# Redesigning a minibinder for elongation factor P

A tyrosine on one strand of elongation factor P offers a binder both an aromatic ring and a polar hydroxyl. Around it lie hydrophobic strand residues, a loop proline and acidic side chains.

Target sequence: MAERANDIRPGQVLEHNGGLFLVVGIMHTQPGKGGAYIQAEMKNIKTGAKHYERFRSDATIRRAILDEEEYVYLFTEGNIVNLMHPSNYEQITINLDLLGEKKIYLQDNMKIKVVAYQDKIISAHVPDYVTLAVKETESVIKGQTATASYKPAILENGMRVNVPQFIKEEDKIVVYTPGDSYYERVKE

Starting binder, 68 residues: MYKEKYNKEELEILLLAAKQYFKHKKKKKSGPVSKVFNFLSRQVGEKIGITEEEFAKVMDEIYEEYYQ

All structures and binding effects here are computed rather than measured, and may be mistaken.

The binder's first two helices face target Y89 and its surroundings. Substitutions always belong to the binder, and each variant is built on and compared with the reference, the best design so far.

## I13V/A17M/F39L

Binder I13 grazes target Y89, A17 rests against it, and F39 covers target V72, L74, M84 and P86. Is the prediction for this variant better, worse or a tie?

Result: Worse, by far. No reliable binding pose emerges. Leucine may cover the hydrophobic patch less fully than phenylalanine, though three simultaneous changes obscure the cause.

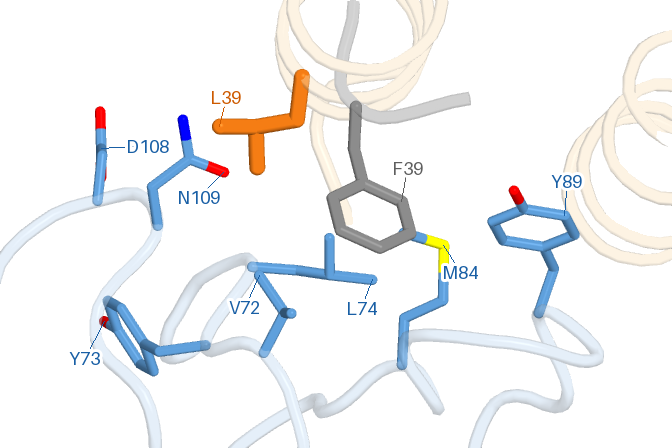
F39L near target V72, L74 and M84, with the old side chain gray, the new one orange and target residues blue. In every panel, a dashed line is a polar contact in that particular model; the text follows the consensus of the predictions, so the two can differ.

## A17I/K47L

Binder A17 contacts target Y89, and K47 hydrogen-bonds to the backbone of target S87. Do these substitutions strengthen or weaken predicted binding?

Result: Neither; it looks about equal, so the reference stays. I17 still meets Y89, while L47 gives up the hydrogen bond and only brushes that ring. Binder V36 gains target L74, but F39 loses target P86 and V44 loses Y89. Gains and losses may cancel.

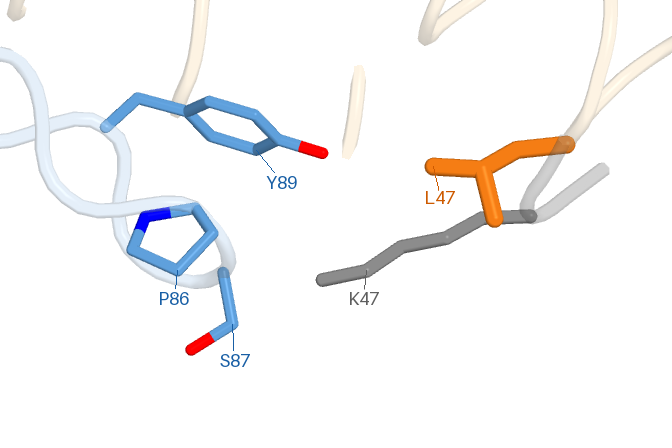
K47L near target P86, S87 and Y89.

## H24N/Q43W

Binder H24 lies against target F75 and Q91, hydrogen-bonding to the latter; Q43 contacts target P86 and Y89. Should this variant be expected to bind worse than the reference?

Result: Yes, much worse. Its placement is uncertain. Asparagine offers F75 little nonpolar surface, and tryptophan may be too bulky beside P86.

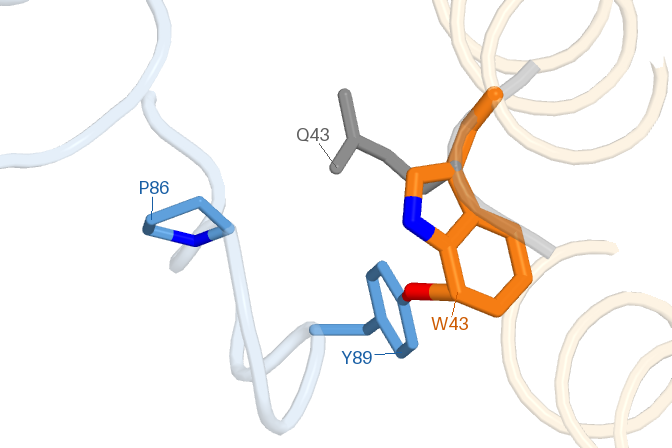
Q43W near target P86 and Y89.

## A17Y/Q20M/L40I

Binder A17, Q20 and L40 all touch target Y89. Q20 also has a backbone hydrogen bond with target Q91, and L40 reaches target M84. Which tag fits the prediction: better, worse or tie?

Result: Worse, by a wide margin, with no dependable pose. A tyrosine in place of alanine could crowd Y89, and isoleucine branches closer to the backbone than leucine, which may spoil the fit.

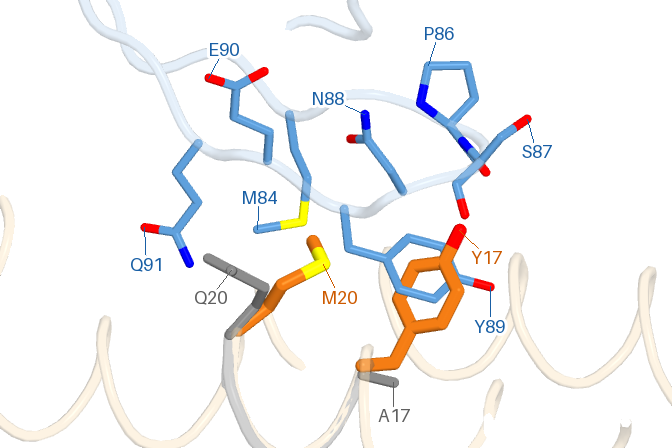
Q20M and A17Y, overlaid on the earlier design's pose, near target N88, Y89 and Q91.

## V36K/L40T

Binder V36 skims target L74, F75, M84 and Q91, while L40 sits against target M84 and Y89. Is the modelled binding stronger or weaker?

Result: Far weaker, and the binder cannot be placed with confidence. Both substitutions bring polar groups to a largely hydrophobic surface, where shedding their water is probably costly.

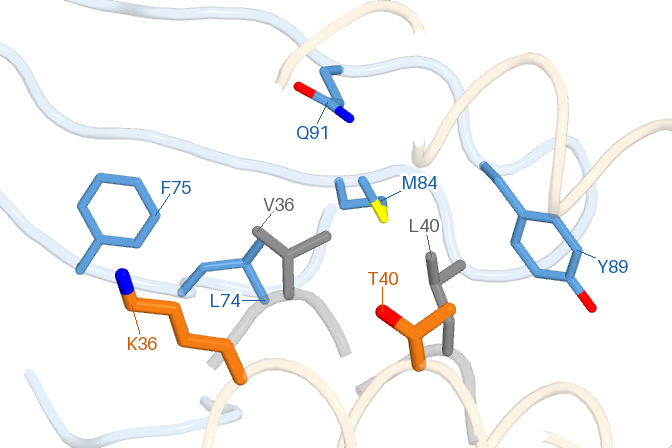
V36K and L40T, overlaid on the earlier design's pose, near target L74, M84 and Y89.

## L16N/V36Y/V44P

Binder L16 contacts target N88 and Y89, V36 lightly touches target L74, F75, M84 and Q91, and V44 meets Y89. Does predicted binding fall below the reference?

Result: Yes, it is worse. No trustworthy complex forms. Proline may disrupt helix 2, asparagine removes nonpolar surface, and tyrosine may not fit at position 36.

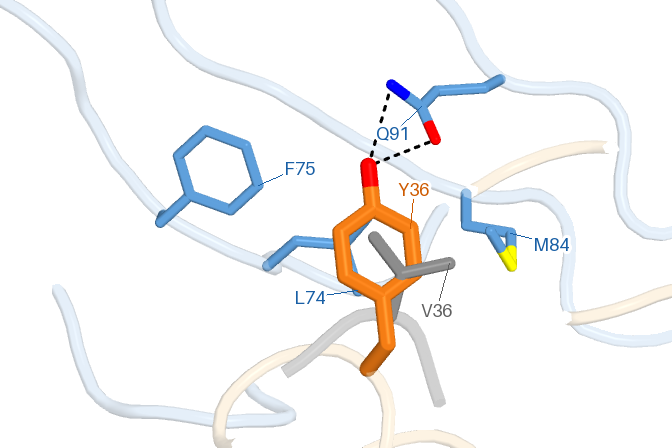
V36Y near target L74, F75, M84 and Q91.

## L40Q/V44T

Binder L40 and V44 both lean on target Y89, and L40 also meets target M84. Better, worse or tie in the prediction?

Result: Much worse, with the pose unresolved. Side-chain sizes change little while polarity rises, suggesting that this part of the target prefers hydrocarbon neighbours.

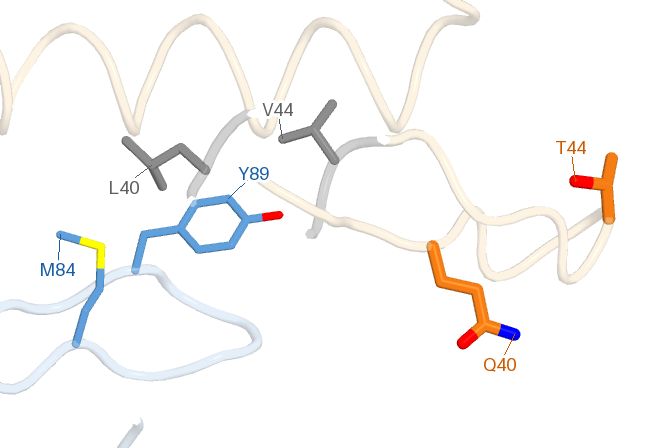
L40Q and V44T, overlaid on the earlier design's pose, near target M84 and Y89.

## I13V/H24M/K47T

Binder I13 brushes target Y89, H24 contacts target F75 and hydrogen-bonds to Q91, and K47 bonds to the target S87 backbone. Is binding predicted to get better or worse?

Result: Better, and this variant becomes the reference. V13 now sits against Y89, M24 keeps contact with F75 and Q91, and T47 just grazes Y89. The hydrogen bonds from positions 24 and 47 are gone, so nonpolar fit may matter more here, though no substitution can be credited alone.

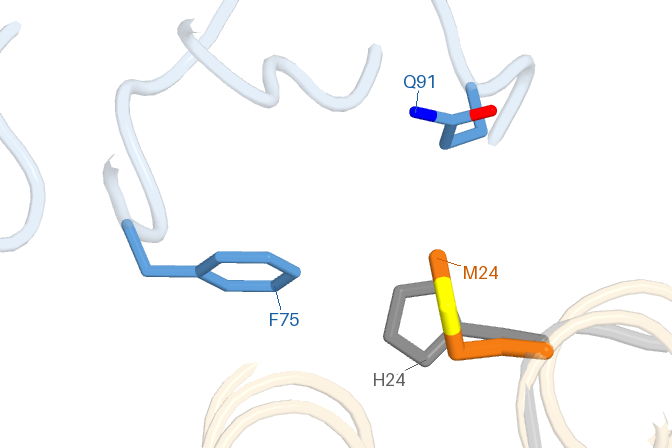
H24M near target F75 and Q91.

## A17F/M24N/F39I

Binder A17 touches target Y89, M24 meets target F75 and Q91, and F39 spans target V72, L74, M84 and P86. Is weaker binding expected?

Result: Yes, far weaker. The model settles on no convincing pose. Positions 24 and 39 both lose nonpolar surface, while phenylalanine at 17 may crowd Y89.

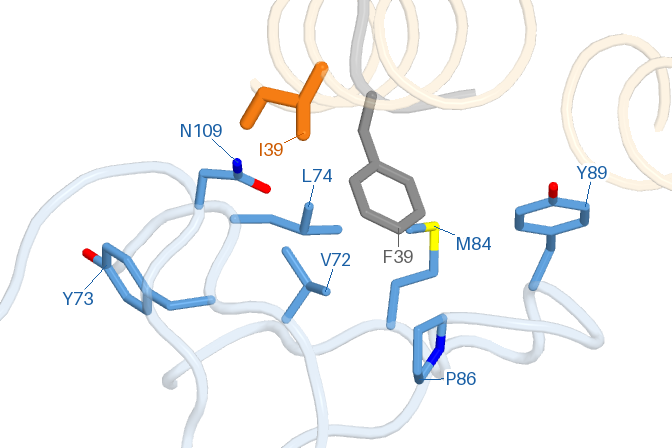
F39I near target V72, L74, M84 and P86.

## L16R/A17L/K28E

Binder L16 contacts target N88 and Y89, A17 meets Y89, and loop residue K28 forms a salt bridge with target E77. How would you tag the prediction: better, worse or tie?

Result: Worse, and greatly so, without a reliable pose. Glutamate at 28 probably repels E77, and arginine brings charge to a contact that leucine supplied.

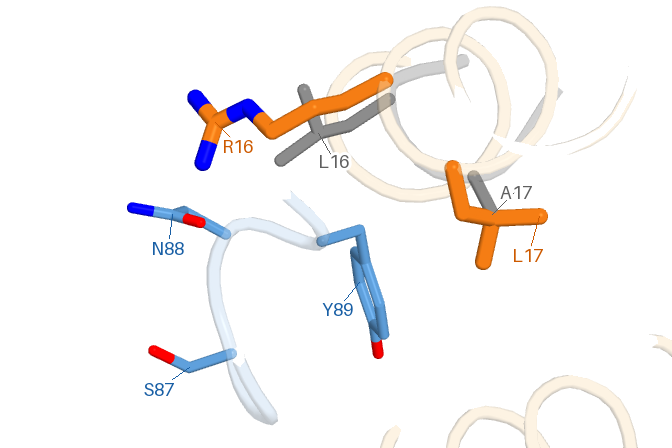
L16R and A17L near target S87, N88 and Y89.

## K28A/F39L/L40R

Binder K28 pairs with target E77, F39 covers the patch around target L74, and L40 meets target M84 and Y89. Does computed binding improve or decline?

Result: It declines sharply, and no clear pose remains. Alanine cannot pair with E77, leucine lacks the broad ring, and arginine would put charge against M84. Any of these could contribute.

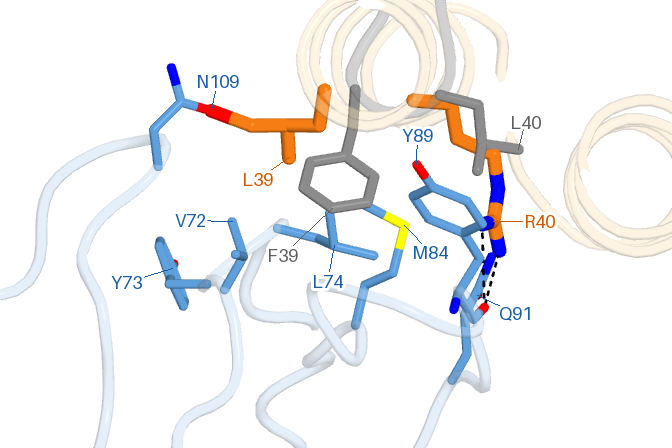
F39L and L40R near target V72, L74, M84 and Y89.

## K28N/L40V/V44R

Binder K28 bridges to target E77, L40 touches target M84 and Y89, and V44 adjoins Y89. Should we expect worse binding than the reference?

Result: Yes, far worse. The binder's position is doubtful. Valine may fall short of M84, arginine may be too long and polar at 44, and asparagine cannot form a salt bridge.

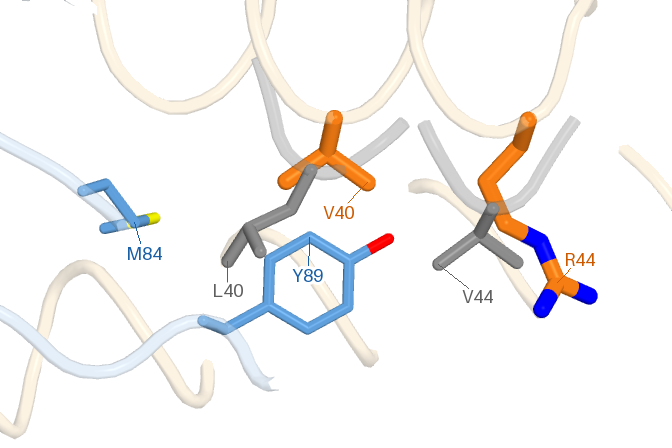
L40V and V44R near target M84 and Y89.

## L16N/V36F/V44L

Binder L16 meets target N88 and Y89, V36 skims target L74, F75 and M84, and V44 touches Y89. Is the forecast better, worse or a tie?

Result: Much worse, with no credible pose. Positions 36 and 44 stay hydrophobic but grow, so crowding is plausible, as is a cost from losing L16.

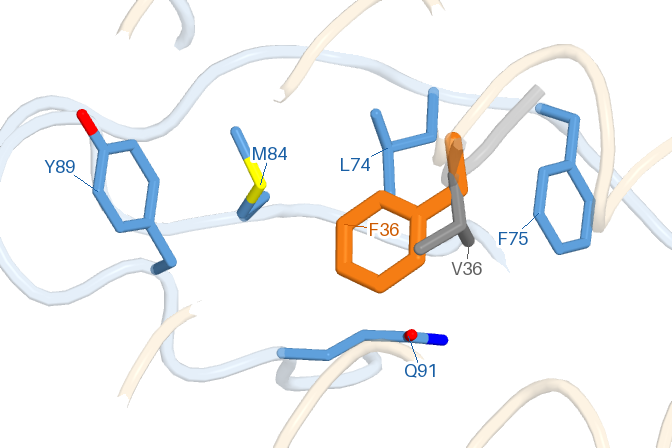
V36F near target L74, F75 and M84.

## L16I/V36T/L40Y

Binder L16 adjoins target N88 and Y89, V36 grazes target L74, F75 and M84, and L40 contacts M84 and Y89. Which way does predicted binding move?

Result: Steeply down, and the pose is uncertain. Tyrosine may overfill the space at 40, while threonine adds a hydroxyl beside nonpolar residues.

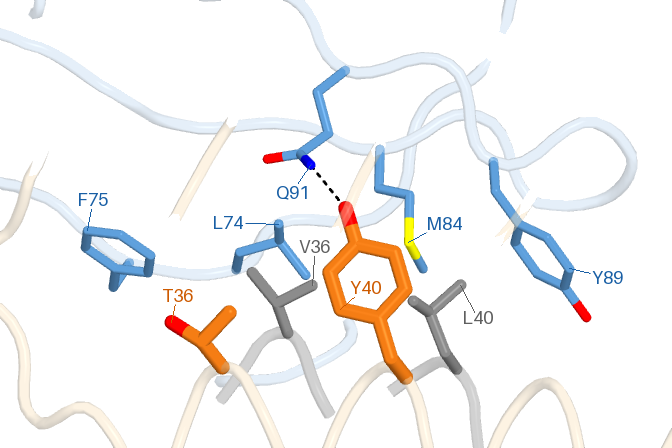
L40Y and V36T near target L74, M84 and Y89.

## A17V/K27L/V44Y

Binder A17 and V44 touch target Y89, whereas K27 has no lasting target contact. Is this variant predicted to bind worse?

Result: Yes, much worse, with no dependable placement. Since the larger isoleucine was tolerated at 17 earlier, tyrosine's bulk at 44 is the likelier suspect.

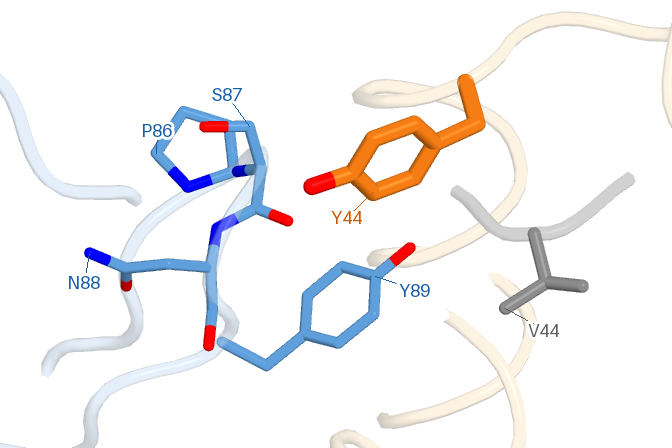
V44Y, overlaid on the earlier design's pose, near target P86, N88 and Y89.

## K29G/Q43E

Binder K29 lies in a loop without consistent target contact, and Q43 now rests on target Y89. Better, worse or tie for predicted binding?

Result: Better, making this the new reference. E43 contacts target P86 instead, and G29 stays clear of the target. Glycine may help the loop turn, but the contacts do not explain the gain.

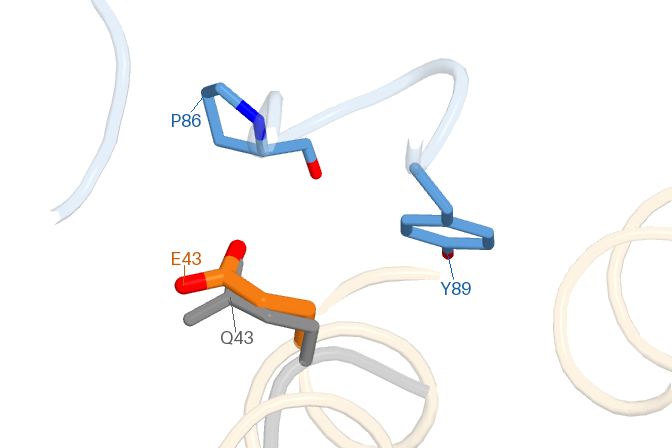
Q43E near target P86 and Y89.

## V13L/Q20Y/K35I

Binder V13 and Q20 contact target Y89; K35 lies against target F75 and forms a salt bridge with target D108. Does modelled binding come out stronger or weaker?

Result: Far weaker. L13 and Y20 both touch Y89, Y20 adds target E90, and I35 meets target L74 and F75. However, the salt bridge disappears, binder V36 loses target M84, and binder F39 and E43 lose target P86. The new contacts probably fail to repay those losses.

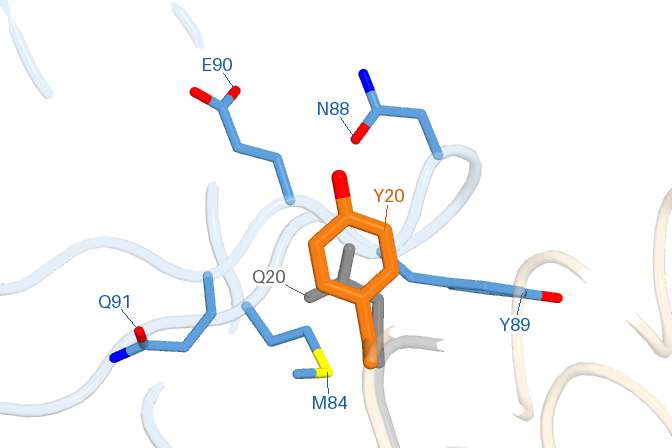
Q20Y near target Y89, E90 and Q91.

## K28H/P32H/E52K

Binder K28 forms a salt bridge with target E77, P32 rests on target F75, and E52 in helix 3 has no regular target contact. Should predicted binding be worse?

Result: No, it should be better, and the variant becomes the reference. Both histidines touch F75 and hydrogen-bond to E77, so their rings may suit this pairing of aromatic and acidic residues. Binder K35 shifts from F75 to lie against target D108. K52 makes no steady contact, and individual contributions remain unknown.

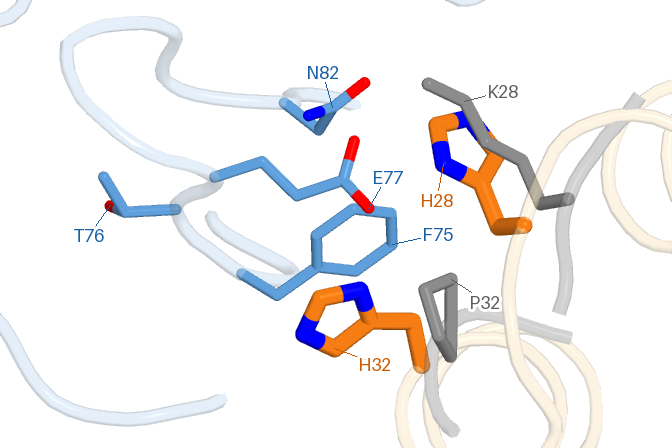
P32H and K28H near target F75, T76 and E77.

## The final design

The best design carries I13V/H24M/K28H/K29G/P32H/Q43E/K47T/E52K. It is predicted to bind far better than the start, with a confidently modelled interface.

Final sequence: MYKEKYNKEELEVLLLAAKQYFKMKKKHGSGHVSKVFNFLSREVGETIGITKEEFAKVMDEIYEEYYQ

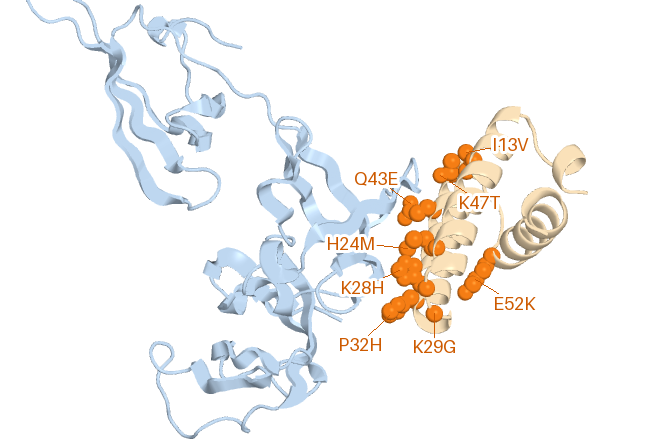
The final complex, with the target pale blue, the binder pale orange and side chains that differ from the start as orange spheres.

## What this target wants

The predictions favor a close, mostly nonpolar surround for target Y89, supplied by binder V13, L16, A17, Q20, L40 and V44. Binder F39 spreads its ring across target V72, L74, M84 and P86. Every variant replacing L16, Q20, V36, F39, L40 or V44 fares worse, although each carries other substitutions too. Position 17 accepts isoleucine in one variant.

Near target F75, the predictions favor methionine at binder position 24 and histidines at 28 and 32, which also hydrogen-bond to target E77. On the polar rim, binder K35 pairs with target D108, R42 hydrogen-bonds to target N109, and E43 rests against target P86. The starting hydrogen bonds from positions 24 and 47 appear dispensable.

The predictions argue against polar or charged groups at binder positions 16, 36, 40 and 44, aromatic bulk at 17, 36, 40 and 44, a smaller side chain at 39, and the loss of partners for target E77 and D108. Even a hydrophobic replacement appears to need the right size and shape.